What Makes a Nanobody Fit a Tapeworm Phosphatase Domain?

The target is a tyrosine specific protein phosphatases domain-containing protein from Diphyllobothriidae, a family of tapeworms; the sequence shown may be only one domain of it. The binder is a nanobody, a single antibody domain that usually grips its target through three loops called CDRs.

Target sequence: MSYAPPHFSWVTEHVAGFAFPALRENLDYLVNKAHITHLITLCREKPEHIEDFPSLHHHYHPVGGFTEDDLDLVKEIVDIMVDAESKNEKSGVHCQMGMVRTGTILAAYLANKNKVDGITATKQLGKLRRKSLVEGTDAEVVRLYAESLGYS
Starting binder: QVQLVESGGGLVQAGGSLRLSCAASERISSFKTMGWFRQAPGKEREFVAAIMLKRGFTDYADSVKGRFTISRDNNKNTISLQMNSLKPEDTAVYYCAASSRYGITSPEEYYDHWGQGTQVTVSS

Backbone model:
Amino acid sequence: MSYAPPHFSWVTEHVAGFAFPALRENLDYLVNKAHITHLITLCREKPEHIEDFPSLHHHYHPVGGFTEDDLDLVKEIVDIMVDAESKNEKSGVHCQMGMVRTGTILAAYLANKNKVDGITATKQLGKLRRKSLVEGTDAEVVRLYAESLGYS
Amino acid sequence: QVQLVESGGGLVQAGGSLRLSCAASERISSFKTMGWFRQAPGKEREFVAAIMLKRGFTDYADSVKGRFTISRDNNKNTISLQMNSLKPEDTAVYYCAASSRYGITSPEEYYDHWGQGTQVTVSS
Repeated sequence: MSYAPPHFSWVTEHVAGFAFPALRENLDYLVNKAHITHLITLCREKPEHIEDFPSLHHHYHPVGGFTEDDLDLVKEIVDIMVDAESKNEKSGVHCQMGMVRTGTILAAYLANKNKVDGITATKQLGKLRRKSLVEGTDAEVVRLYAESLGYS
Repeated sequence: QVQLVESGGGLVQAGGSLRLSCAASERISSFKTMGWFRQAPGKEREFVAAIMLKRGFTDYADSVKGRFTISRDNNKNTISLQMNSLKPEDTAVYYCAASSRYGITSPEEYYDHWGQGTQVTVSS
């Protein structure tokens, strides 16, 4: 049986966000229904069934939250997604709840893809994902990331 | 030029402990992740443990989880591997490795710099 992780949604044709994929059925959904080949984990816990899905490239980047000191980390994570997309491969990003840490990376990704400032990107994300709570230092790192690309 | 130098290897009885250290000879400000790999005779080199230097997040191979602890020393440019409850199958050359990338990961290609290795031998 295949079942989407909690709060699963696509933000573009190639990138999705979701909460922790605790069940083997969640990983089965990601691989066999969503055709995701890159899984980015932002929380401390790792999904336990990854070894059952050899086509899934796991990128483990645990964080407690983002600050402006994490700009290079945000850039590295977004570059994984952009590089995969350039090869017509799909990425999924998750943390524990699929909200703040996931939202921060997805907003940064949208700033890059849509060539917009961080405030605009965060607003775009909010329309696509109702529970994207990108505020405070997380919103500031998205703004700084977009500025670093020339979008302000 | 940055060099990684391992120390602390040796011969130990099964059930014993060893502490490995890895020091960079100079600045390591460009390194984001450091870790340990090992290679037993006739086997491929395998991931043991890694740590994100800035945030302190760690990861371990299943075979060593609960027995080994990776840590960053307060000394700049040094990490350690505390190895407890050692088993004969832990016998290997242990390599320190460093990466300019933030991710904690097991694939060797993530790591840009490697030490020369230190021998750990666990007798039964």

Every structure and every binding effect described here is computed, not measured, so whether any of these designs really binds is unknown. Binder residues are numbered straight along the chain, not by an antibody scheme.

The target site in question mixes several kinds of chemistry. Tyr60 lies on a strand. Loops supply the basic residues Arg44 and Lys46, then His61, Pro62, Val63 and Gly64, then Thr67, Asp69 and Asp70. A helix adds Asp72, Leu73 and Glu76. A binder therefore meets positive charge on one side, negative charge on another, and a greasy patch around Pro62 and Val63.

The first mutant carries two substitutions, R55S in CDR2 and G103Q in CDR3. One trades a long, positive side chain for a small polar one; the other puts a polar side chain where there was none. The starting design has no reliable modelled pose, so the old contacts of these residues are unknown. Would the R55S and G103Q variant hurt the binder's grip on the target?

Prediction: Yes, it is expected to weaken binding, by a plain margin. The mutant has no reliable pose either, so the contacts offer no explanation. The starting design remains the best design so far.

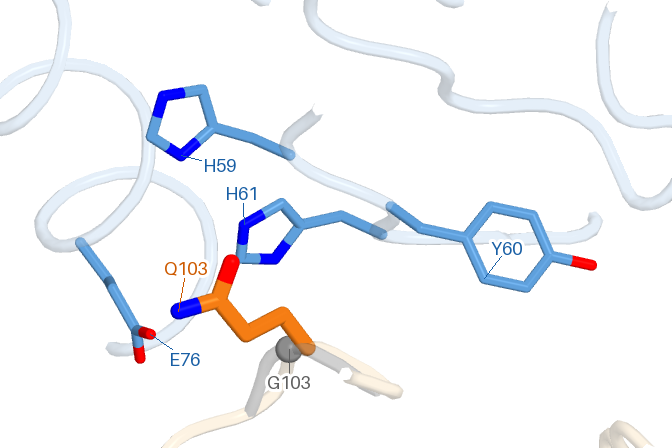
Close-up of G103Q, with the old side chain in gray, the new one in orange and target residues His59, Tyr60, His61 and Glu76 in blue. Here and below, any dashes link polar atoms that lie close in one sampled model; the description keeps to bonds found in a majority of the models.

Next comes M52Y in CDR2, which replaces a flexible, greasy side chain with a bulky aromatic one bearing a hydroxyl. What Met52 touches is again unknown. Does M52Y hurt or help the binder's binding to the target, or neither?

Prediction: It hurts, plainly. Tyr52 comes without a dependable pose, so the reason stays open. The substitution is dropped.

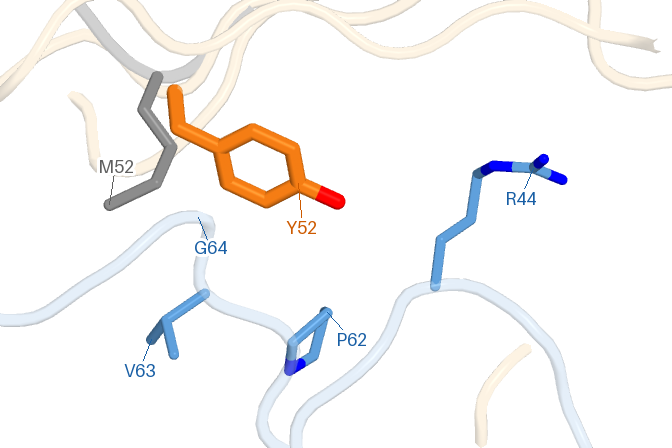
Close-up of M52Y, with the old binder laid onto the new pose, near target residues Arg44, Pro62, Val63 and Gly64.

Two neighbors in CDR2 now change together: K54R and R55G. The first keeps a positive charge but changes its shape; the second removes a side chain altogether. Neither old residue has contacts that can be trusted. Is the K54R and R55G variant better, worse, or the same as the best design so far for binding the target?

Prediction: Better, by a large margin. The model now settles on a confident pose, in which the binder's Arg54 hydrogen-bonds to Thr67 and forms a salt bridge with Asp70. Gly55 makes no steady contact. Opposite charges probably favor the Arg54 pairing, but lysine is positive too, and the share owed to glycine cannot be separated. Both substitutions are carried forward.

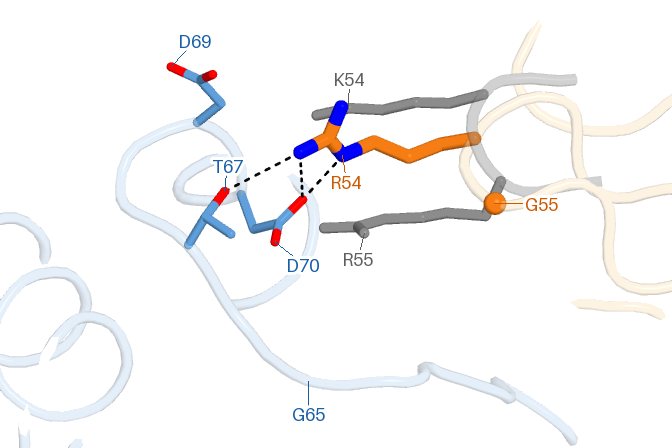
Close-up of K54R and R55G near target residues Gly65, Thr67, Asp69 and Asp70.

With a pose in hand, old contacts can be described. The binder's Phe57, in CDR2, packs against the target's Arg44, Pro62 and Val63, while Arg101, in CDR3, just grazes Glu76. The next mutant combines F57W, a larger aromatic, with R101L, which swaps charge for grease. Does it lose affinity for the target?

Prediction: Yes, a large loss of affinity. No trustworthy pose remains for Trp57 or Leu101. Leucine cannot offer Glu76 a positive charge, which may contribute, but the two substitutions cannot be told apart here. Neither is kept.

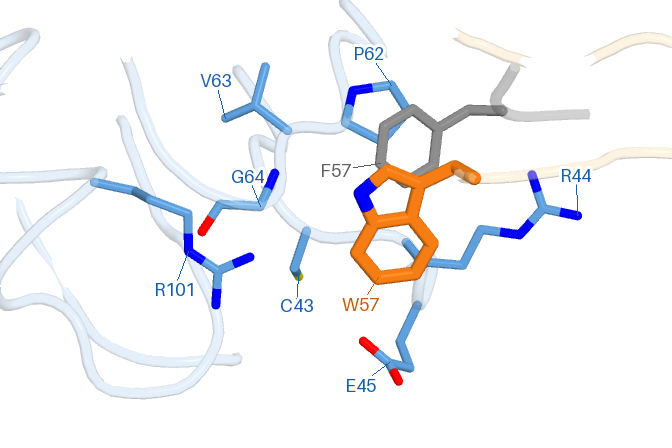
Close-up of F57W near target residues Arg44, Pro62, Val63 and Gly64.

Another pair sits in CDR3. R101E reverses the charge of the residue that lightly meets the target's Glu76, and G103A adds a single methyl group where Gly103 brushes Tyr60 and His61. In a hypothetical where the best design so far acquires both, which direction would binding move?

Prediction: Downward, most likely, and far. The confident pose disappears. Glutamate facing Glu76 would set negative against negative, a likely part of the problem, though alanine's share is unknown. The best design so far is unchanged.

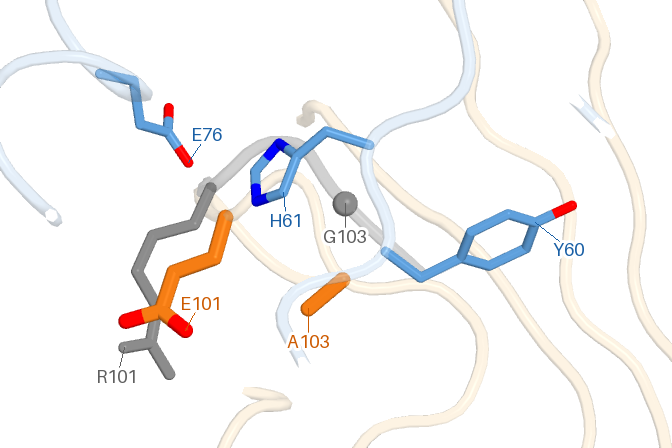
Close-up of R101E and G103A, with the variant laid onto the earlier design's pose, near target residues Tyr60, His61 and Glu76.

Ile104, also in CDR3, packs on the target's Tyr60 and pairs with it through a hydrogen bond between the two backbones. I104W keeps the position greasy but makes it much bulkier. Could I104W give the binder a tighter hold on the target?

Prediction: No, a much looser hold. The model gives Trp104 no dependable placement. Tryptophan's size is the likeliest culprit, since it is still hydrophobic and still has a backbone to pair with. Isoleucine stays.

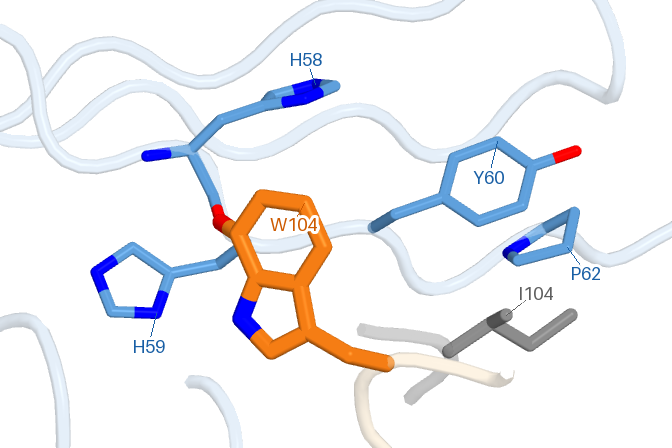
Close-up of I104W near target residues His58, His59, Tyr60 and Pro62.

The next mutant joins R54T to G103T. Arg54 holds its salt bridge with the target's Asp70 and its hydrogen bond to Thr67; Gly103 lightly touches Tyr60 and His61. Threonine is short, polar and uncharged. Would this variant hurt the binder's grip on the target?

Prediction: Yes, binding is expected to weaken greatly, and the pose is no longer reliable. A neutral Thr54 cannot make a salt bridge with Asp70, a plausible cause, but Thr103 may matter as well. Both are set aside.

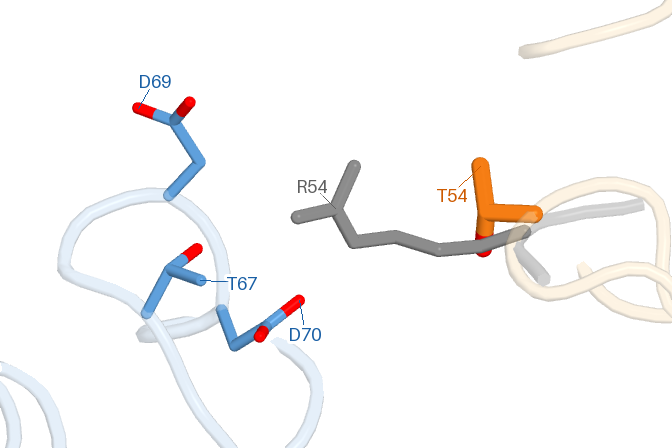
Close-up of R54T, with the variant laid onto the earlier design's pose, near target residues Thr67, Asp69 and Asp70.

Arg54 changes again, this time to histidine, alongside a change at Arg101, the residue that skims Glu76. R54H brings a shorter side chain that is often neutral; R101N brings a polar one with no charge. Do R54H and R101N together hurt or help binding to the target, or neither?

Prediction: They hurt, severely, and no confident pose survives. Both substitutions reduce positive charge opposite acidic target residues, which may explain the fall, but the pair does not show which one matters more. The earlier design carries on.

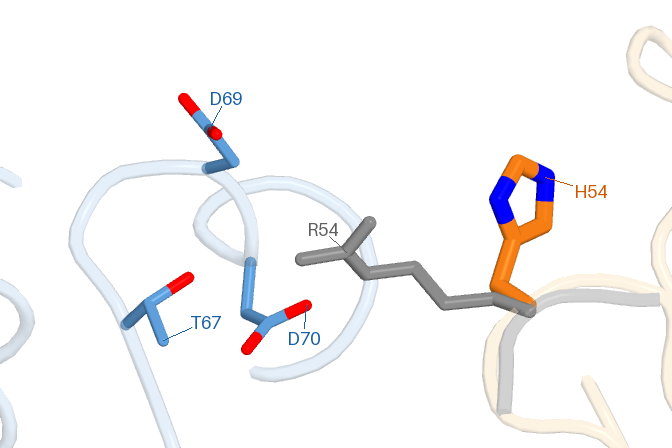
Close-up of R54H, with the variant laid onto the earlier design's pose, near target residues Thr67, Asp69 and Asp70.

Now R101N stands alone. Arg101 makes only slight contact with the target's Glu76, and asparagine is polar but uncharged. Is the R101N variant better, worse, or the same as the best design so far for binding the target?

Prediction: Worse, by a wide margin, again without a reliable pose. Losing the positive charge near Glu76 is a reasonable suspect, yet so slight a contact hardly accounts for so large a drop. Asparagine here is enough to spoil the prediction by itself, so histidine's part in the previous mutant stays unknown. Arg101 is retained.

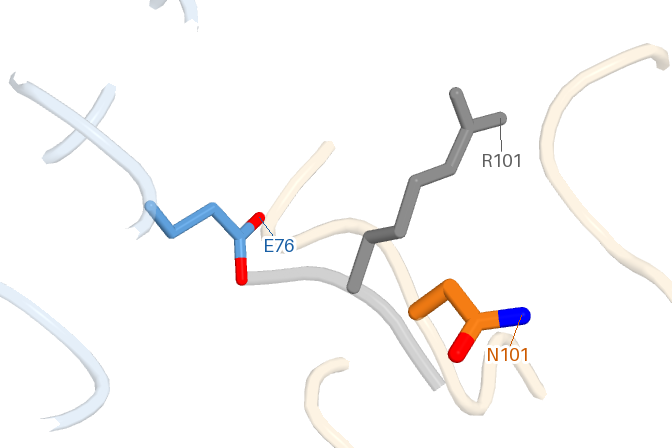
Close-up of R101N, with the variant laid onto the earlier design's pose, near target residue Glu76.

Tyr102 in CDR3 packs on the target's Asp72, Leu73 and Glu76, and its backbone hydrogen-bonds to Glu76. Y102W substitutes a larger aromatic without the hydroxyl. Does the Y102W variant lose affinity for the target?

Prediction: Yes, much of it is lost. Trp102 has no trustworthy pose. Aromatic character alone evidently does not satisfy the model here; the extra bulk or the missing hydroxyl could be to blame. Tyrosine remains.

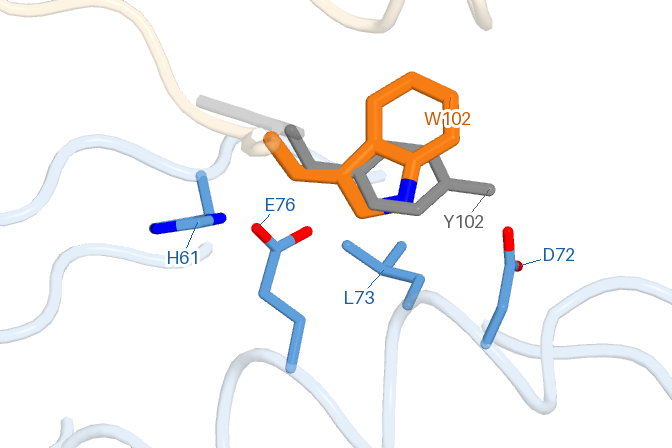
Close-up of Y102W near target residues His61, Asp72, Leu73 and Glu76.

The binder's Asp59, in CDR2, forms a salt bridge with Lys46 of the target and packs on Lys46 and Tyr60. D59Y replaces that acid with a neutral aromatic, and G103M comes with it, placing a long, greasy side chain beside Tyr60 and His61. If the best design so far acquired both, which direction would binding move?

Prediction: Downward, most likely, by a large step, with the confident pose gone. Tyr59 has no negative charge to pair with Lys46, which may be part of the cause, but Met103 cannot be ruled out. Neither goes forward.

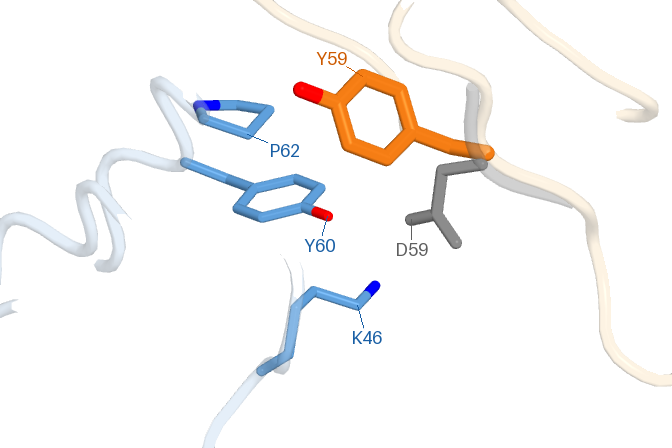
Close-up of D59Y, with the variant laid onto the earlier design's pose, near target residues Lys46, Tyr60 and Pro62.

Arg101 and its faint contact with Glu76 come up once more, now with R101P. Proline is uncharged and stiffens the backbone. Could R101P give the binder a tighter hold on the target?

Prediction: No, a far looser hold, and no dependable pose. Proline, like asparagine, lacks the positive charge that suits Glu76, and its rigidity may add to the trouble. The substitution is rejected.

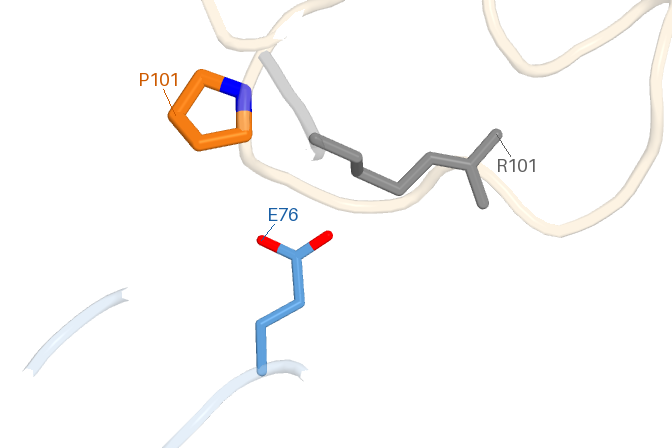
Close-up of R101P, with the variant laid onto the earlier design's pose, near target residue Glu76.

Back in CDR2, Met52 packs on the target's His61 and Pro62. M52Q offers a side chain of similar length that can hydrogen-bond. Would the M52Q variant hurt the binder's grip on the target?

Prediction: No, it is expected to improve it, by a plain margin. Gln52 hydrogen-bonds to the backbone of Pro62, a polar contact that methionine is poorly suited to make. Elsewhere, the backbone of Gly103 gains hydrogen bonds to His61 and Glu76, and Ile104 now packs on Pro62 too, while Arg54 loses its hydrogen bond to Thr67. M52Q becomes part of the best design so far.

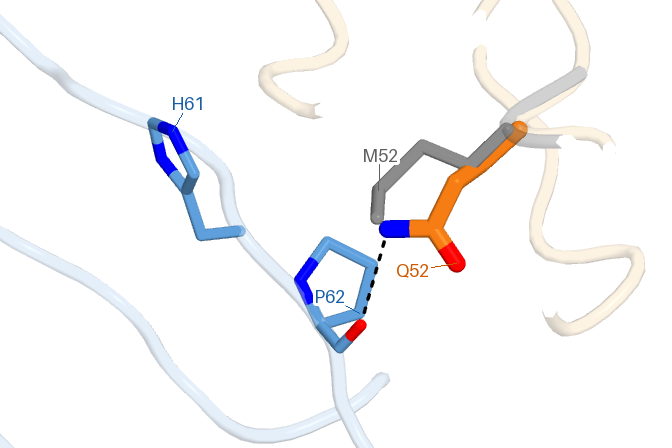
Close-up of M52Q near target residues His61 and Pro62.

Tyr102 still packs on Asp72, Leu73 and Glu76, with its backbone bonded to Glu76. Y102R swaps the aromatic ring for a long positive chain, in an area with two acids. Does Y102R hurt or help binding to the target, or neither?

Prediction: It hurts, badly, and the pose is no longer reliable. Positive charge near Asp72 and Glu76 does not rescue the mutant, perhaps because arginine lacks tyrosine's aromatic surface. Tyr102 is kept.

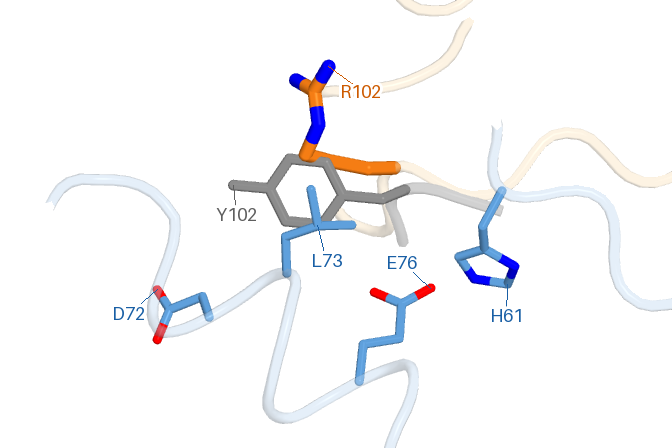
Close-up of Y102R, with the variant laid onto the earlier design's pose, near target residues His61, Asp72, Leu73 and Glu76.

Two CDR3 residues with no steady target contact change next: P107K, which trades a rigid residue for a flexible, positive one, and D112A, which removes a negative charge. Is this variant better, worse, or the same as the best design so far for binding the target?

Prediction: Better, by a plain margin. Yet Lys107 and Ala112 make no steady contact with the target either, so the interface does not explain the gain, and the two cannot be credited separately. Both are carried forward.

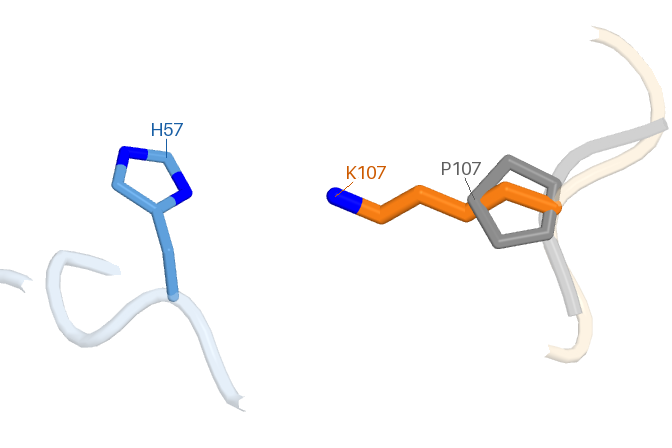
Close-up of P107K near target residue His57.

Two CDR2 anchors change at once. R54Y replaces the partner of the target's Asp70 with a neutral aromatic, and F57A cuts the ring that packs on Arg44, Pro62 and Val63 down to a methyl group. Does the R54Y and F57A variant lose affinity for the target?

Prediction: Yes, a large loss, with no confident pose left. The mutant gives up both a charge opposite Asp70 and a greasy surface, either of which could plausibly cause the drop. The best design so far holds its place.

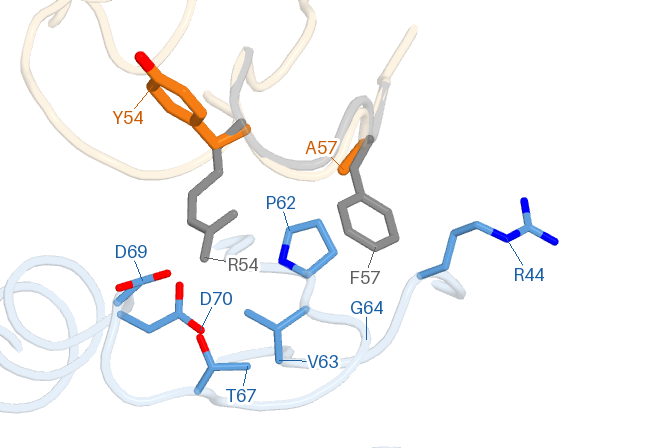
Close-up of R54Y and F57A, with the variant laid onto the earlier design's pose, near target residues Arg44, Pro62, Val63 and Asp70.

Gln52 has its side-chain hydrogen bond to the backbone of Pro62. Q52V puts a compact, greasy side chain there instead. In a hypothetical where the best design so far acquires Q52V, which direction would binding move?

Prediction: Downward, most likely, by a plain rather than drastic amount. Val52 has no steady contact, and its side chain cannot hydrogen-bond. Arg54 gains a hydrogen bond to the backbone of Gly65 and packs on Asp70 and Leu73, but these additions do not appear to make up the difference. Glutamine stays.

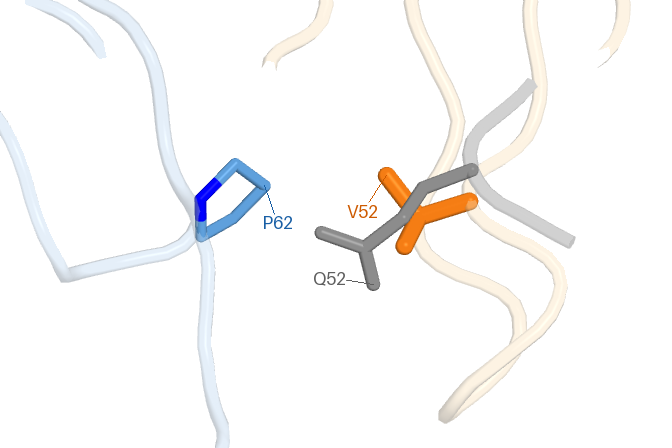
Close-up of Q52V near target residue Pro62.

Finally, F57L changes Phe57 alone, the residue that rests on Arg44, Pro62 and Val63. Leucine is also hydrophobic but has no aromatic ring. Could F57L give the binder a tighter hold on the target?

Prediction: No, a much looser hold. Leu57 still packs on Arg44 and Pro62 but loses Val63. The smaller, non-aromatic side chain probably fills this patch less well, though one lost contact seems modest beside so large a drop. Phenylalanine stays.

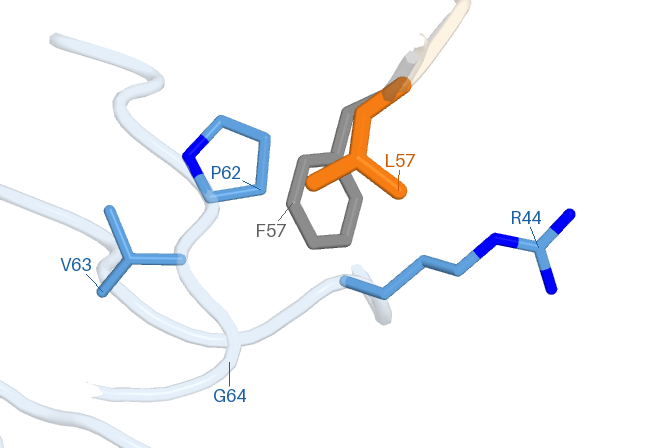
Close-up of F57L near target residues Arg44, Pro62, Val63 and Gly64.

The overall best is therefore the design carrying M52Q, K54R, R55G, P107K and D112A, predicted to bind far better than the starting one.

Final binder: QVQLVESGGGLVQAGGSLRLSCAASERISSFKTMGWFRQAPGKEREFVAAIQLRGGFTDYADSVKGRFTISRDNNKNTISLQMNSLKPEDTAVYYCAASSRYGITSKEEYYAHWGQGTQVTVSS

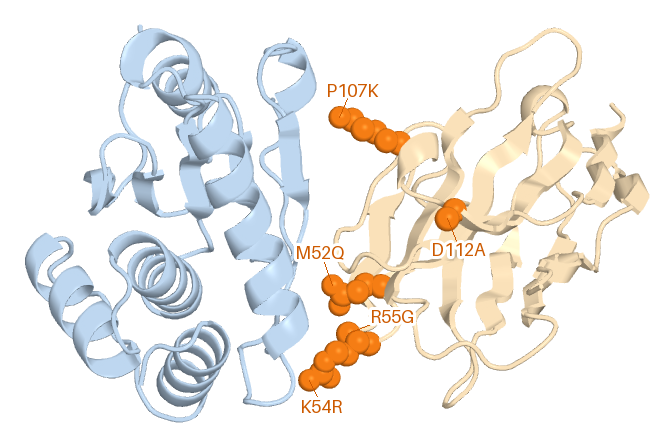
The whole final complex, with the target in pale blue, the binder in pale orange and the side chains that differ from the start shown as orange spheres.

What does this target want from a binder? The predictions favor a CDR2 with four distinct jobs. Position 52 suits glutamine, whose side chain can reach the backbone of Pro62; tyrosine, methionine and valine all fare worse. Position 54 favors arginine opposite Asp70, though every replacement for it came with a second change. Position 57 favors phenylalanine against Arg44, Pro62 and Val63; leucine alone is costly, while tryptophan and alanine failed only in company. Position 59 favors an acid for Lys46, on the evidence of one paired change.

In CDR3, the predictions favor arginine at 101, near Glu76, and tyrosine at 102, against Asp72, Leu73 and Glu76. Glycine at 103 places its backbone near His61 and Glu76; larger residues there always appeared in losing pairs, so caution is wiser than a firm rule. Isoleucine at 104 suits Tyr60 and Pro62, where tryptophan does not.

The things to avoid are an acid or a neutral residue facing Glu76, extra bulk at 102 or 104, and the loss of the ring at 57. The gain from P107K and D112A is a reminder that residues without steady contacts can still shift a prediction, for reasons the interface does not reveal.